A nanobody against a DUF3126 domain-containing protein

A phenylalanine on a β-strand, directly after an aspartate and a glutamate, was the landmark of the binding site on this DUF3126 domain-containing protein from Alphaproteobacteria. All structures and binding effects described here, however reasonable they may seem, were computed and not measured.

Target sequence: MKMDRITLKKIEVFFRNKFKNKNIKLEGRANKDDSAEVLINDEFIGVIFEDNEDGETCYQFNMTILKEDFEE

Starting nanobody: QVQLQESGGGLVQPGGSLRLSCSASGSDVRIRVMGWYRQALGKQRELVANIASGGLTKYIDSVKGRFTISRDNAKNMVYLQMNSLKPEDTAVYFCNAKTVDYDGPPRKVHYWGQGTQVTVSS

The predicted pose of the binder on its target:
Amino acid sequence: MKMDRITLKKIEVFFRNKFKNKNIKLEGRANKDDSAEVLINDEFIGVIFEDNEDGETCYQFNMTILKEDFEE
Amino acid sequence: QVQLQESGGGLVQPGGSLRLSCSASGSDVRIRVMGWYRQALGKQRELVANIASGGLTKYIDSVKGRFTISRDNAKNMVYLQMNSLKPEDTAVYFCNAKTVDYDGPPRKVHYWGQGTQVTVSS
């Protein structure tokens, strides 16, 4: 299974529309054809993984938030 | 995958200043948090300051107003400007980097430098 360039672009458009933000980009990962990086204004925020469990494809977004991101 | 190299430690008189530097090297690793920890003889390692990739900083109370952490994301460098140094600041200072590994379920990963000695003594 892999996320080809067409699929990445479709998901990118979905994110841009959902969040009303045209500065969201998806970029493929080297040697990881089942995932892509999500960026906002060139800042990495998380990863999209292709999930094929049980014969159906969906896409899972993981954004890891560290305490250091928001606590002084 | 990430190698950290500290520099800038040394011997300084009370009231003096030092600037610690740490370079991070390694391919394709996004560093979420960089920071400094210290360990005095006979004590546990403690956080001194850290800085997230977005710029938010945290300091322990005993160094607030005297130490300033800063970060150059383009160069993967973190710095600790230490002013008004006191004998109780004497310790080995370790650079730390925290990443998130996305090869499989996301995992937090810490990387440590070898440490640089700071000695504040007359």
């Amino acid at each position: 299974m892999k996320m080809d360039r067409i699929t990445l672009k479709k998901i990118e458009v979905f994110f841009r529309n959902k969040f009303k933000n045209k500065n969201i980009k998806l970029e493929g990962r080297a040697n990881k054809d089942d995932s892509a990086e999500v960026l906002i204004n060139d800042e990495f925020i998380g990863v999209i993984f292709e999930d094929n469990e049980d014969g159906e494809t969906c896409y899972q977004f993981n954004m890891t938030i560290l305490k250091e991101d928001f606590e002084e | 995958q990430v190698q950290l190299q500290e520099s800038g430690g040394g011997l300084v008189q009370p009231g003096g200043s030092l600037r610690l530097s740490c370079s991070a090297s390694g391919s394709d690793v996004r560093i979420r948090v960089m920071g400094w920890y210290r360990q005095a003889l006979g004590k546990q390692r403690e956080l001194v300051a850290n800085i997230a990739s977005g710029g938010l900083t945290k300091y322990i109370d005993s160094v607030k107003g005297r130490f300033t952490i800063s970060r150059d994301n383009a160069k993967n460098m973190v710095y600790l400007q230490m002013n008004s140094l006191k004998p109780e600041d004497t310790a080995v200072y370790f650079c730390n980097a925290k990443t998130v590994d996305y090869d499989g379920p996301p995992r937090k990963v810490h990387y440590w430098g070898q440490g640089t000695q700071v000695t504040v003594s007359s």

Residues are numbered sequentially along each chain, without an antibody numbering scheme. The landmark, target Phe44, belonged to a strand surface that included Glu37, Val47 and Phe49. The site continued past Thr64 and Leu66 to an acidic tail running from Glu68 to Glu72. In the starting model, the binder's CDR3 lay over the strands, CDR2 met the tail, and CDR1 reached both. Each mutant was made from the best design so far and compared with it.

1. The R30Y+L56V mutant was evaluated, and the predicted effect was inconsequential. In CDR1, binder Arg30 had formed a salt bridge with target Glu37 and rested on Phe44; tyrosine touched both and hydrogen-bonded to the glutamate. In CDR2, valine at 56 kept leucine's contacts with target Phe70 and Glu72 but exchanged Glu71 for Asp69. Binder Tyr102 also gained a hydrogen bond to the backbone of target Thr64. The changes may have been small or mutually offsetting, and neither mutation was kept.

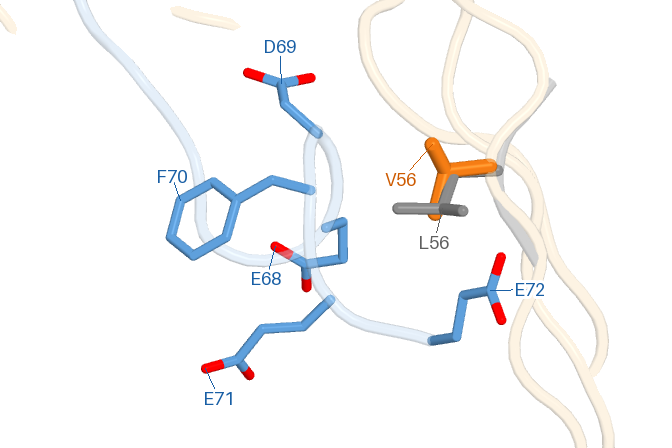
L56V beside target residues Glu68 to Glu72, with the old side chain in gray, the new one in orange and the target's residues in blue. The close-ups each come from a single predicted structure, whose polar contacts are dashed; the text goes by what most predictions agree on, which may be fewer bonds.

2. Following P105R+R107K, the binder was predicted to hold the target about as tightly as before. Neither CDR3 position made a lasting contact with the target, before or after mutation. The added positive charge presumably lay too far from the acidic residues to matter, and the starting design stayed in place.

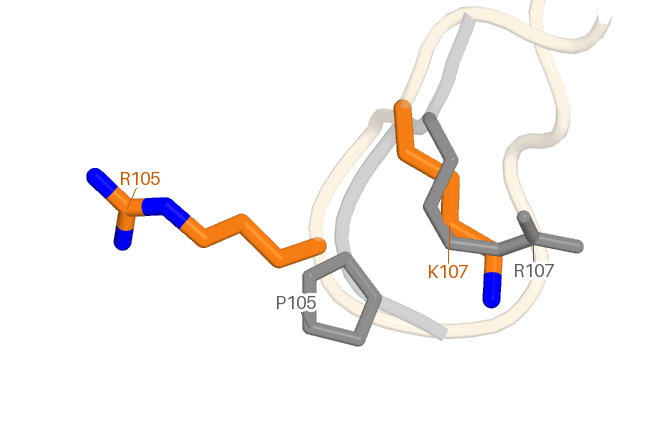
P105R+R107K, with no target residue close enough to be drawn.

3. With N50D+D103Q, the design ranked below the best design so far in predicted binding. Binder Asp103, in CDR3, had formed salt bridges with target Arg29 and Lys32, which neutral glutamine could not reproduce. In CDR2, Asn50 had only grazed target Glu68, and aspartate there risked repulsion between like charges. The mutant could not be placed reliably on the target, so both explanations remained inferences, and it was discarded.

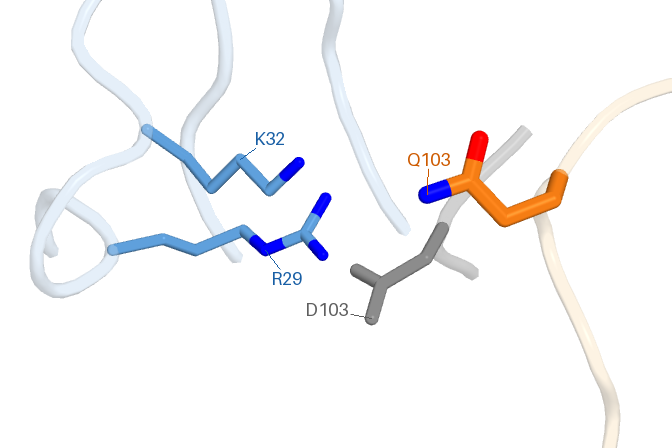
D103Q with target Arg29 and Lys32.

4. The modelling estimated that V33L+D103N diminished binding. Binder Val33, in CDR1, had lain against target Glu68, where the longer leucine may have been crowded. Asparagine at 103 preserved the shape of aspartate but removed the charge that paired with target Arg29 and Lys32. No dependable complex emerged, and the pair was dropped. Both neutral replacements of Asp103 had now accompanied a loss, suggesting that its charge mattered, although neither was tested alone.

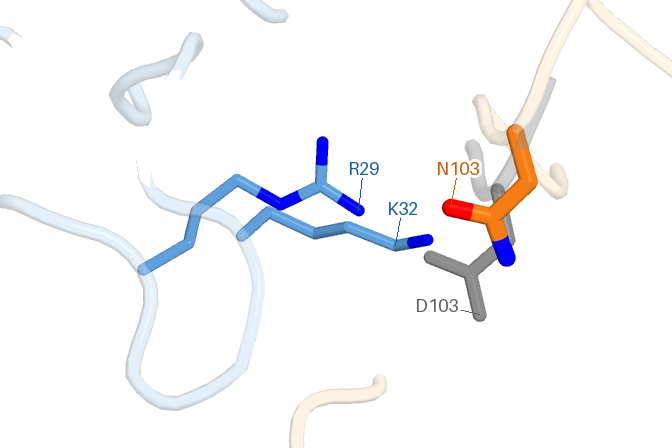
D103N with target Arg29 and Lys32.

5. When A52V+L56E was introduced, predicted binding was poorer. Both binder positions faced the target's tail from CDR2, Ala52 against Glu68 and Leu56 against Phe70, Glu71 and Glu72. Valine demanded more room, while glutamate replaced a hydrophobic partner for Phe70 with a negative charge in an already acidic neighbourhood. Either could have been responsible, since the binding arrangement was left uncertain. Neither was retained.

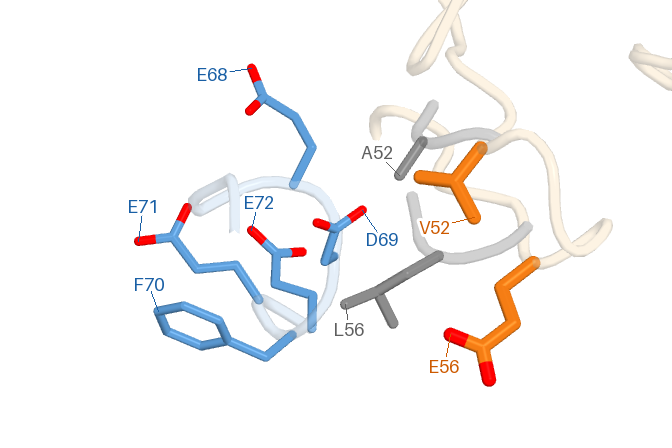
A52V+L56E with target residues Glu68 to Glu72.

6. For the V100I+Y102R mutant, binding was expected to be far weaker than that of the best design so far. Binder Tyr102 had spread its ring across target Phe44, Val47 and Phe49 and hydrogen-bonded to Thr64, which Val100 also touched. A flexible, charged arginine was probably a poor substitute on this hydrophobic patch, though the extra bulk of isoleucine could have contributed. The mutant yielded no trustworthy structure of the complex and was rejected.

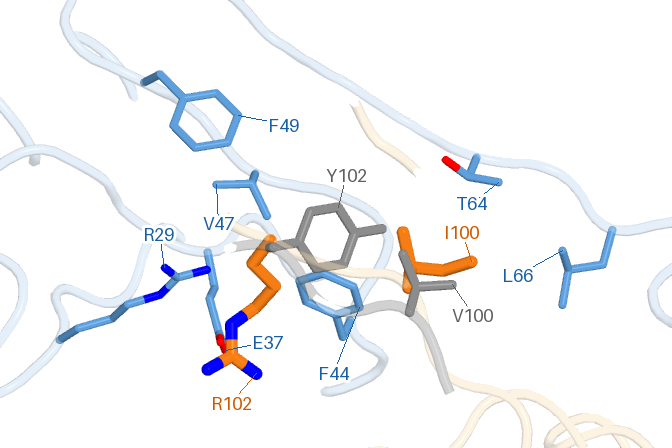
V100I+Y102R with target residues including Phe44, Val47, Phe49 and Thr64.

7. The R30H+T57S mutant was assessed, and the predicted effect was beneficial. Binder His30 replaced arginine's salt bridge to target Glu37 with a hydrogen bond and lay against both Glu37 and Phe44. In CDR2, serine at 57 merely brushed target Glu72, as threonine had. A compact polar ring may have suited the junction of an acid and an aromatic residue. However, tyrosine had made the same kinds of contact in mutant 1 without a net gain, so contacts alone did not explain the result. Both mutations were carried forward.

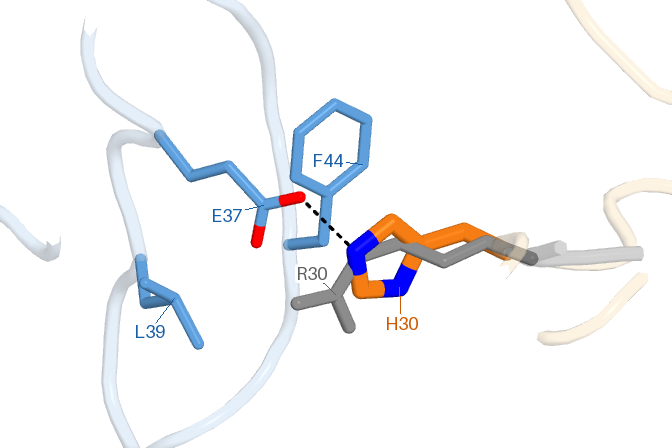
R30H with target Glu37, Leu39 and Phe44.

8. After R32Y+K58H, the binder was predicted to grip the target less tightly. In CDR1, binder Arg32 had hydrogen-bonded to the backbone of target Thr64, touched Leu66 and formed a salt bridge with Asp69. Tyrosine lay against Phe44, Thr64 and Leu66 but made neither polar link. In CDR2, histidine at 58 kept lysine's contact with target Glu72, added Glu68 and hydrogen-bonded to the Glu71 backbone. Meanwhile, binder His30 lost its hold on Glu37, and Tyr102 came off Phe44. The new contacts apparently did not repay these losses, and the mutant was set aside.

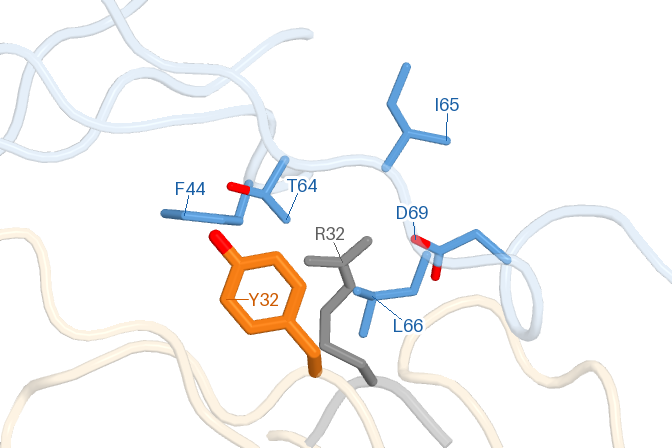
R32Y with target Phe44, Thr64, Leu66 and Asp69.

9. With S53F+P106I, the design rose above the best design so far in predicted binding. Binder Ser53, in CDR2, had scarcely reached target Glu43, whereas phenylalanine settled against it. In CDR3, isoleucine at 106 touched target Asn62, as proline had. Even polar side chains offer carbon atoms to pack against, and the larger residues may have buried more of that surface. Their shares could not be separated, and both were adopted.

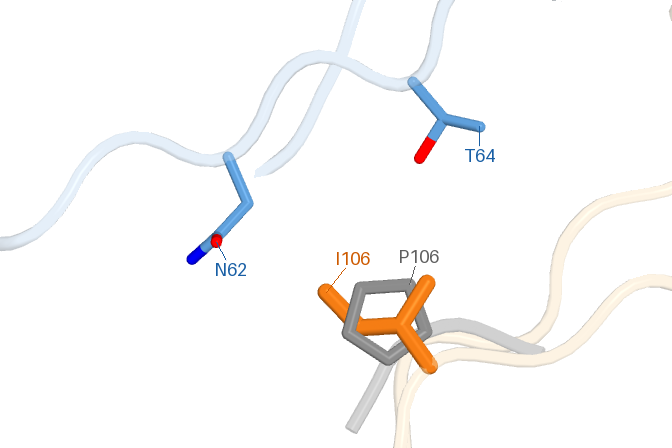
P106I with target Asn62 and Thr64.

10. The calculation estimated that R32Q+R107K left binding essentially unchanged. Binder Gln32 preserved arginine's hydrogen bond to the target Thr64 backbone and its contact with Leu66, and met Asp69 through a hydrogen bond in place of the salt bridge. Binder Tyr102 gained a contact with target Gly46 and a hydrogen bond to the Thr64 backbone, while position 107 again had no steady partner. Hydrogen bonding thus seemed sufficient at 32 without a charge, but the pair was not taken up.

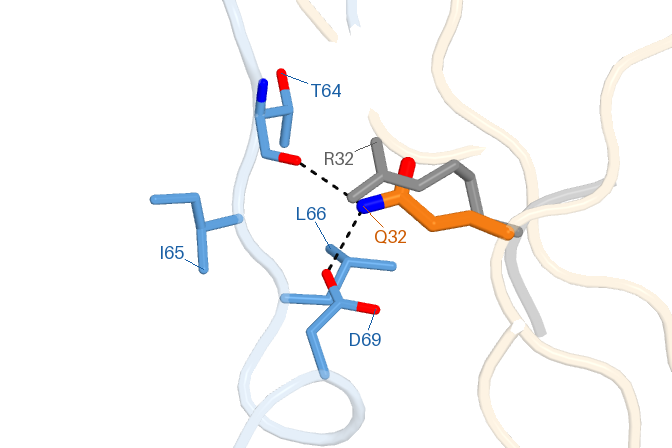
R32Q with target Thr64, Ile65, Leu66 and Asp69.

11. Once H30G+F53P was made, predicted binding was far poorer. Glycine removed the binder side chain that had engaged target Glu37 and Phe44. Proline removed the ring that had covered target Glu43, and may also have distorted the CDR2 backbone. The complex could not be modelled with confidence, plausibly because adjacent target residues lost their partners together. His30 and Phe53 stayed.

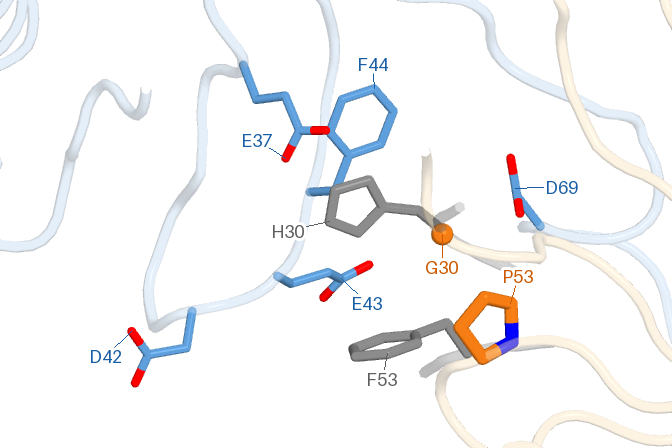
H30G+F53P with target residues including Glu37, Glu43 and Phe44.

12. For the N50S+K58R mutant, binding was expected to be on par with that of the best design so far. Serine at binder position 50 only skimmed target Glu68, like asparagine before it, and arginine at 58 leaned on target Glu72, like lysine. These conservative exchanges offered the tail much the same chemistry, and neither was kept.

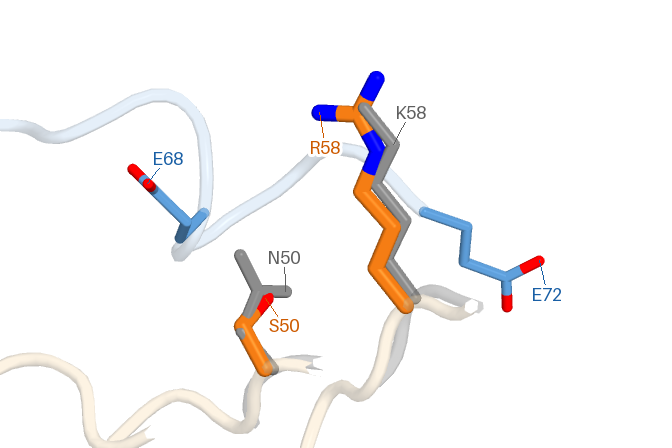
N50S+K58R with target Glu68 and Glu72.

13. The R32Q+H110D mutant was examined, and the computed effect was favorable. Binder Gln32 again hydrogen-bonded to target Asp69 and the Thr64 backbone and touched Leu66, now packing against Asp69 too. Binder Asn50 and Lys98 settled against target Glu68 and Tyr102 reached Gly46, while Leu56 left Glu71. Position 110, in CDR3, made no stable contact as either histidine or aspartate. Because R32Q had brought no gain alongside R107K, Asp110 may have helped indirectly, but the contacts did not show how. Both mutations were carried forward.

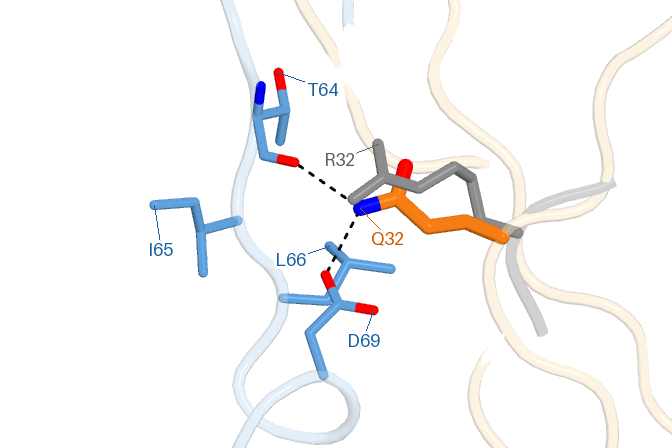
R32Q with target Thr64, Ile65, Leu66 and Asp69.

14. Following K58R+K108V, the binder was predicted to bind about as tightly as the best design so far. Arginine at 58 again preserved the contact with target Glu72. In CDR3, the long chain of binder Lys108 had rested on target Leu66, which the shorter valine hardly reached. Binder Lys98 picked up contact with Leu66, perhaps compensating, while Leu56 regained Glu71 and Asn50 slipped off Glu68. Both lysines were left in place.

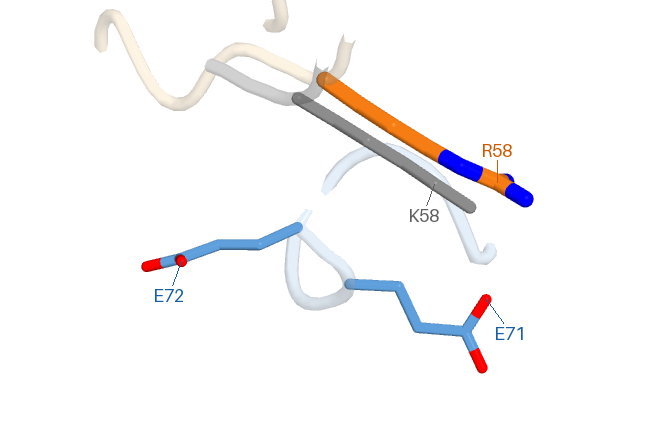
K58R with target Glu71 and Glu72.

15. With F53L+Y102F, the design fell far below the best design so far in predicted binding. Leucine at binder position 53 still touched target Glu43 and added Phe44. Phenylalanine at 102 stayed on target Phe44, Val47 and Asn62 but lost Gly46, Phe49 and the hydrogen bonds to the side chain and backbone of Thr64. Elsewhere, binder Leu56 gained Glu71 and Asn50 lost Glu68. The missing tyrosine hydroxyl was the likeliest cause, though F53L could not be excluded, and the mutant was rejected.

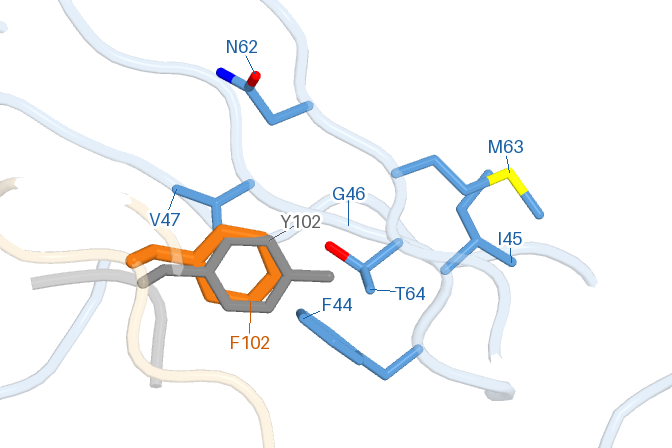
Y102F with target residues including Phe44, Val47, Asn62 and Thr64.

16. The modelling estimated that L56I+V100G sharply diminished binding. Binder Leu56 had packed against target Phe70 and Glu72, and Val100 against Thr64. Since the similarly β-branched valine had been accommodated at 56 in mutant 1, suspicion fell more on glycine, which removed a contacting side chain and may have loosened the loop carrying Tyr102. No reliable complex was available to confirm this, and neither mutation was kept.

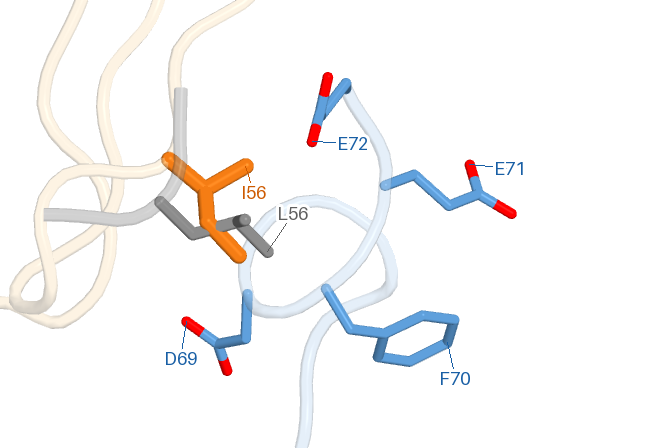
L56I with target Asp69, Phe70, Glu71 and Glu72.

The best design overall was mutant 13, carrying R30H+R32Q+S53F+T57S+P106I+H110D. It was predicted to bind far better than the starting nanobody, with moderate confidence in the modelled interface.

Final nanobody: QVQLQESGGGLVQPGGSLRLSCSASGSDVHIQVMGWYRQALGKQRELVANIAFGGLSKYIDSVKGRFTISRDNAKNMVYLQMNSLKPEDTAVYFCNAKTVDYDGPIRKVDYWGQGTQVTVSS

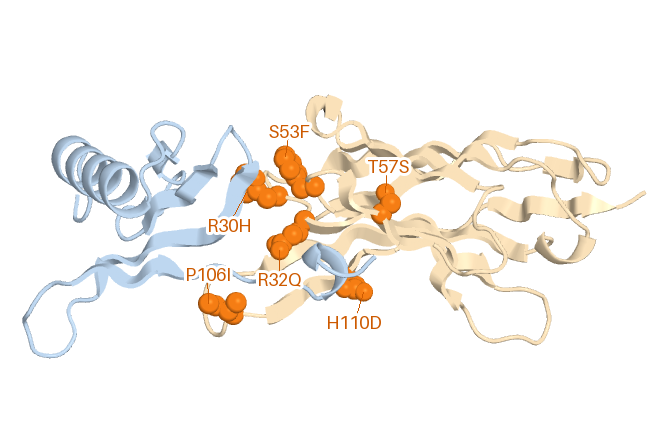
The whole final complex, with the target in pale blue, the binder in pale orange and the side chains that differ from the start as orange spheres.

Because mutations came in pairs, the preferences of single positions remained inferences. Above all, the predictions favored tyrosine at binder position 102, covering target Phe44, Val47 and Phe49 while hydrogen-bonding to Thr64. Around it they favored valine at 100 against Thr64 and a negative charge at 103 for target Arg29 and Lys32. The best design also set histidine at 30 against target Glu37 and Phe44, and hydrophobic bulk at 53 and 106 against Glu43 and Asn62. Position 32 was best served by a flexible hydrogen-bond donor, glutamine or arginine, able to reach both Asp69 and the Thr64 backbone.

Along the target's tail, the favored binder kept small residues at 33 and 52 and the Lys98 salt bridge at Glu68, a hydrophobic residue at 56 for Phe70, and lysine or arginine at 58 beside Glu72. Positions 105, 107 and 108 appeared more tolerant. The predictions argued against replacing Tyr102, neutralizing Asp103, placing tyrosine at 32 or proline at 53, adding acids opposite the acidic tail, and reducing contact residues to glycine.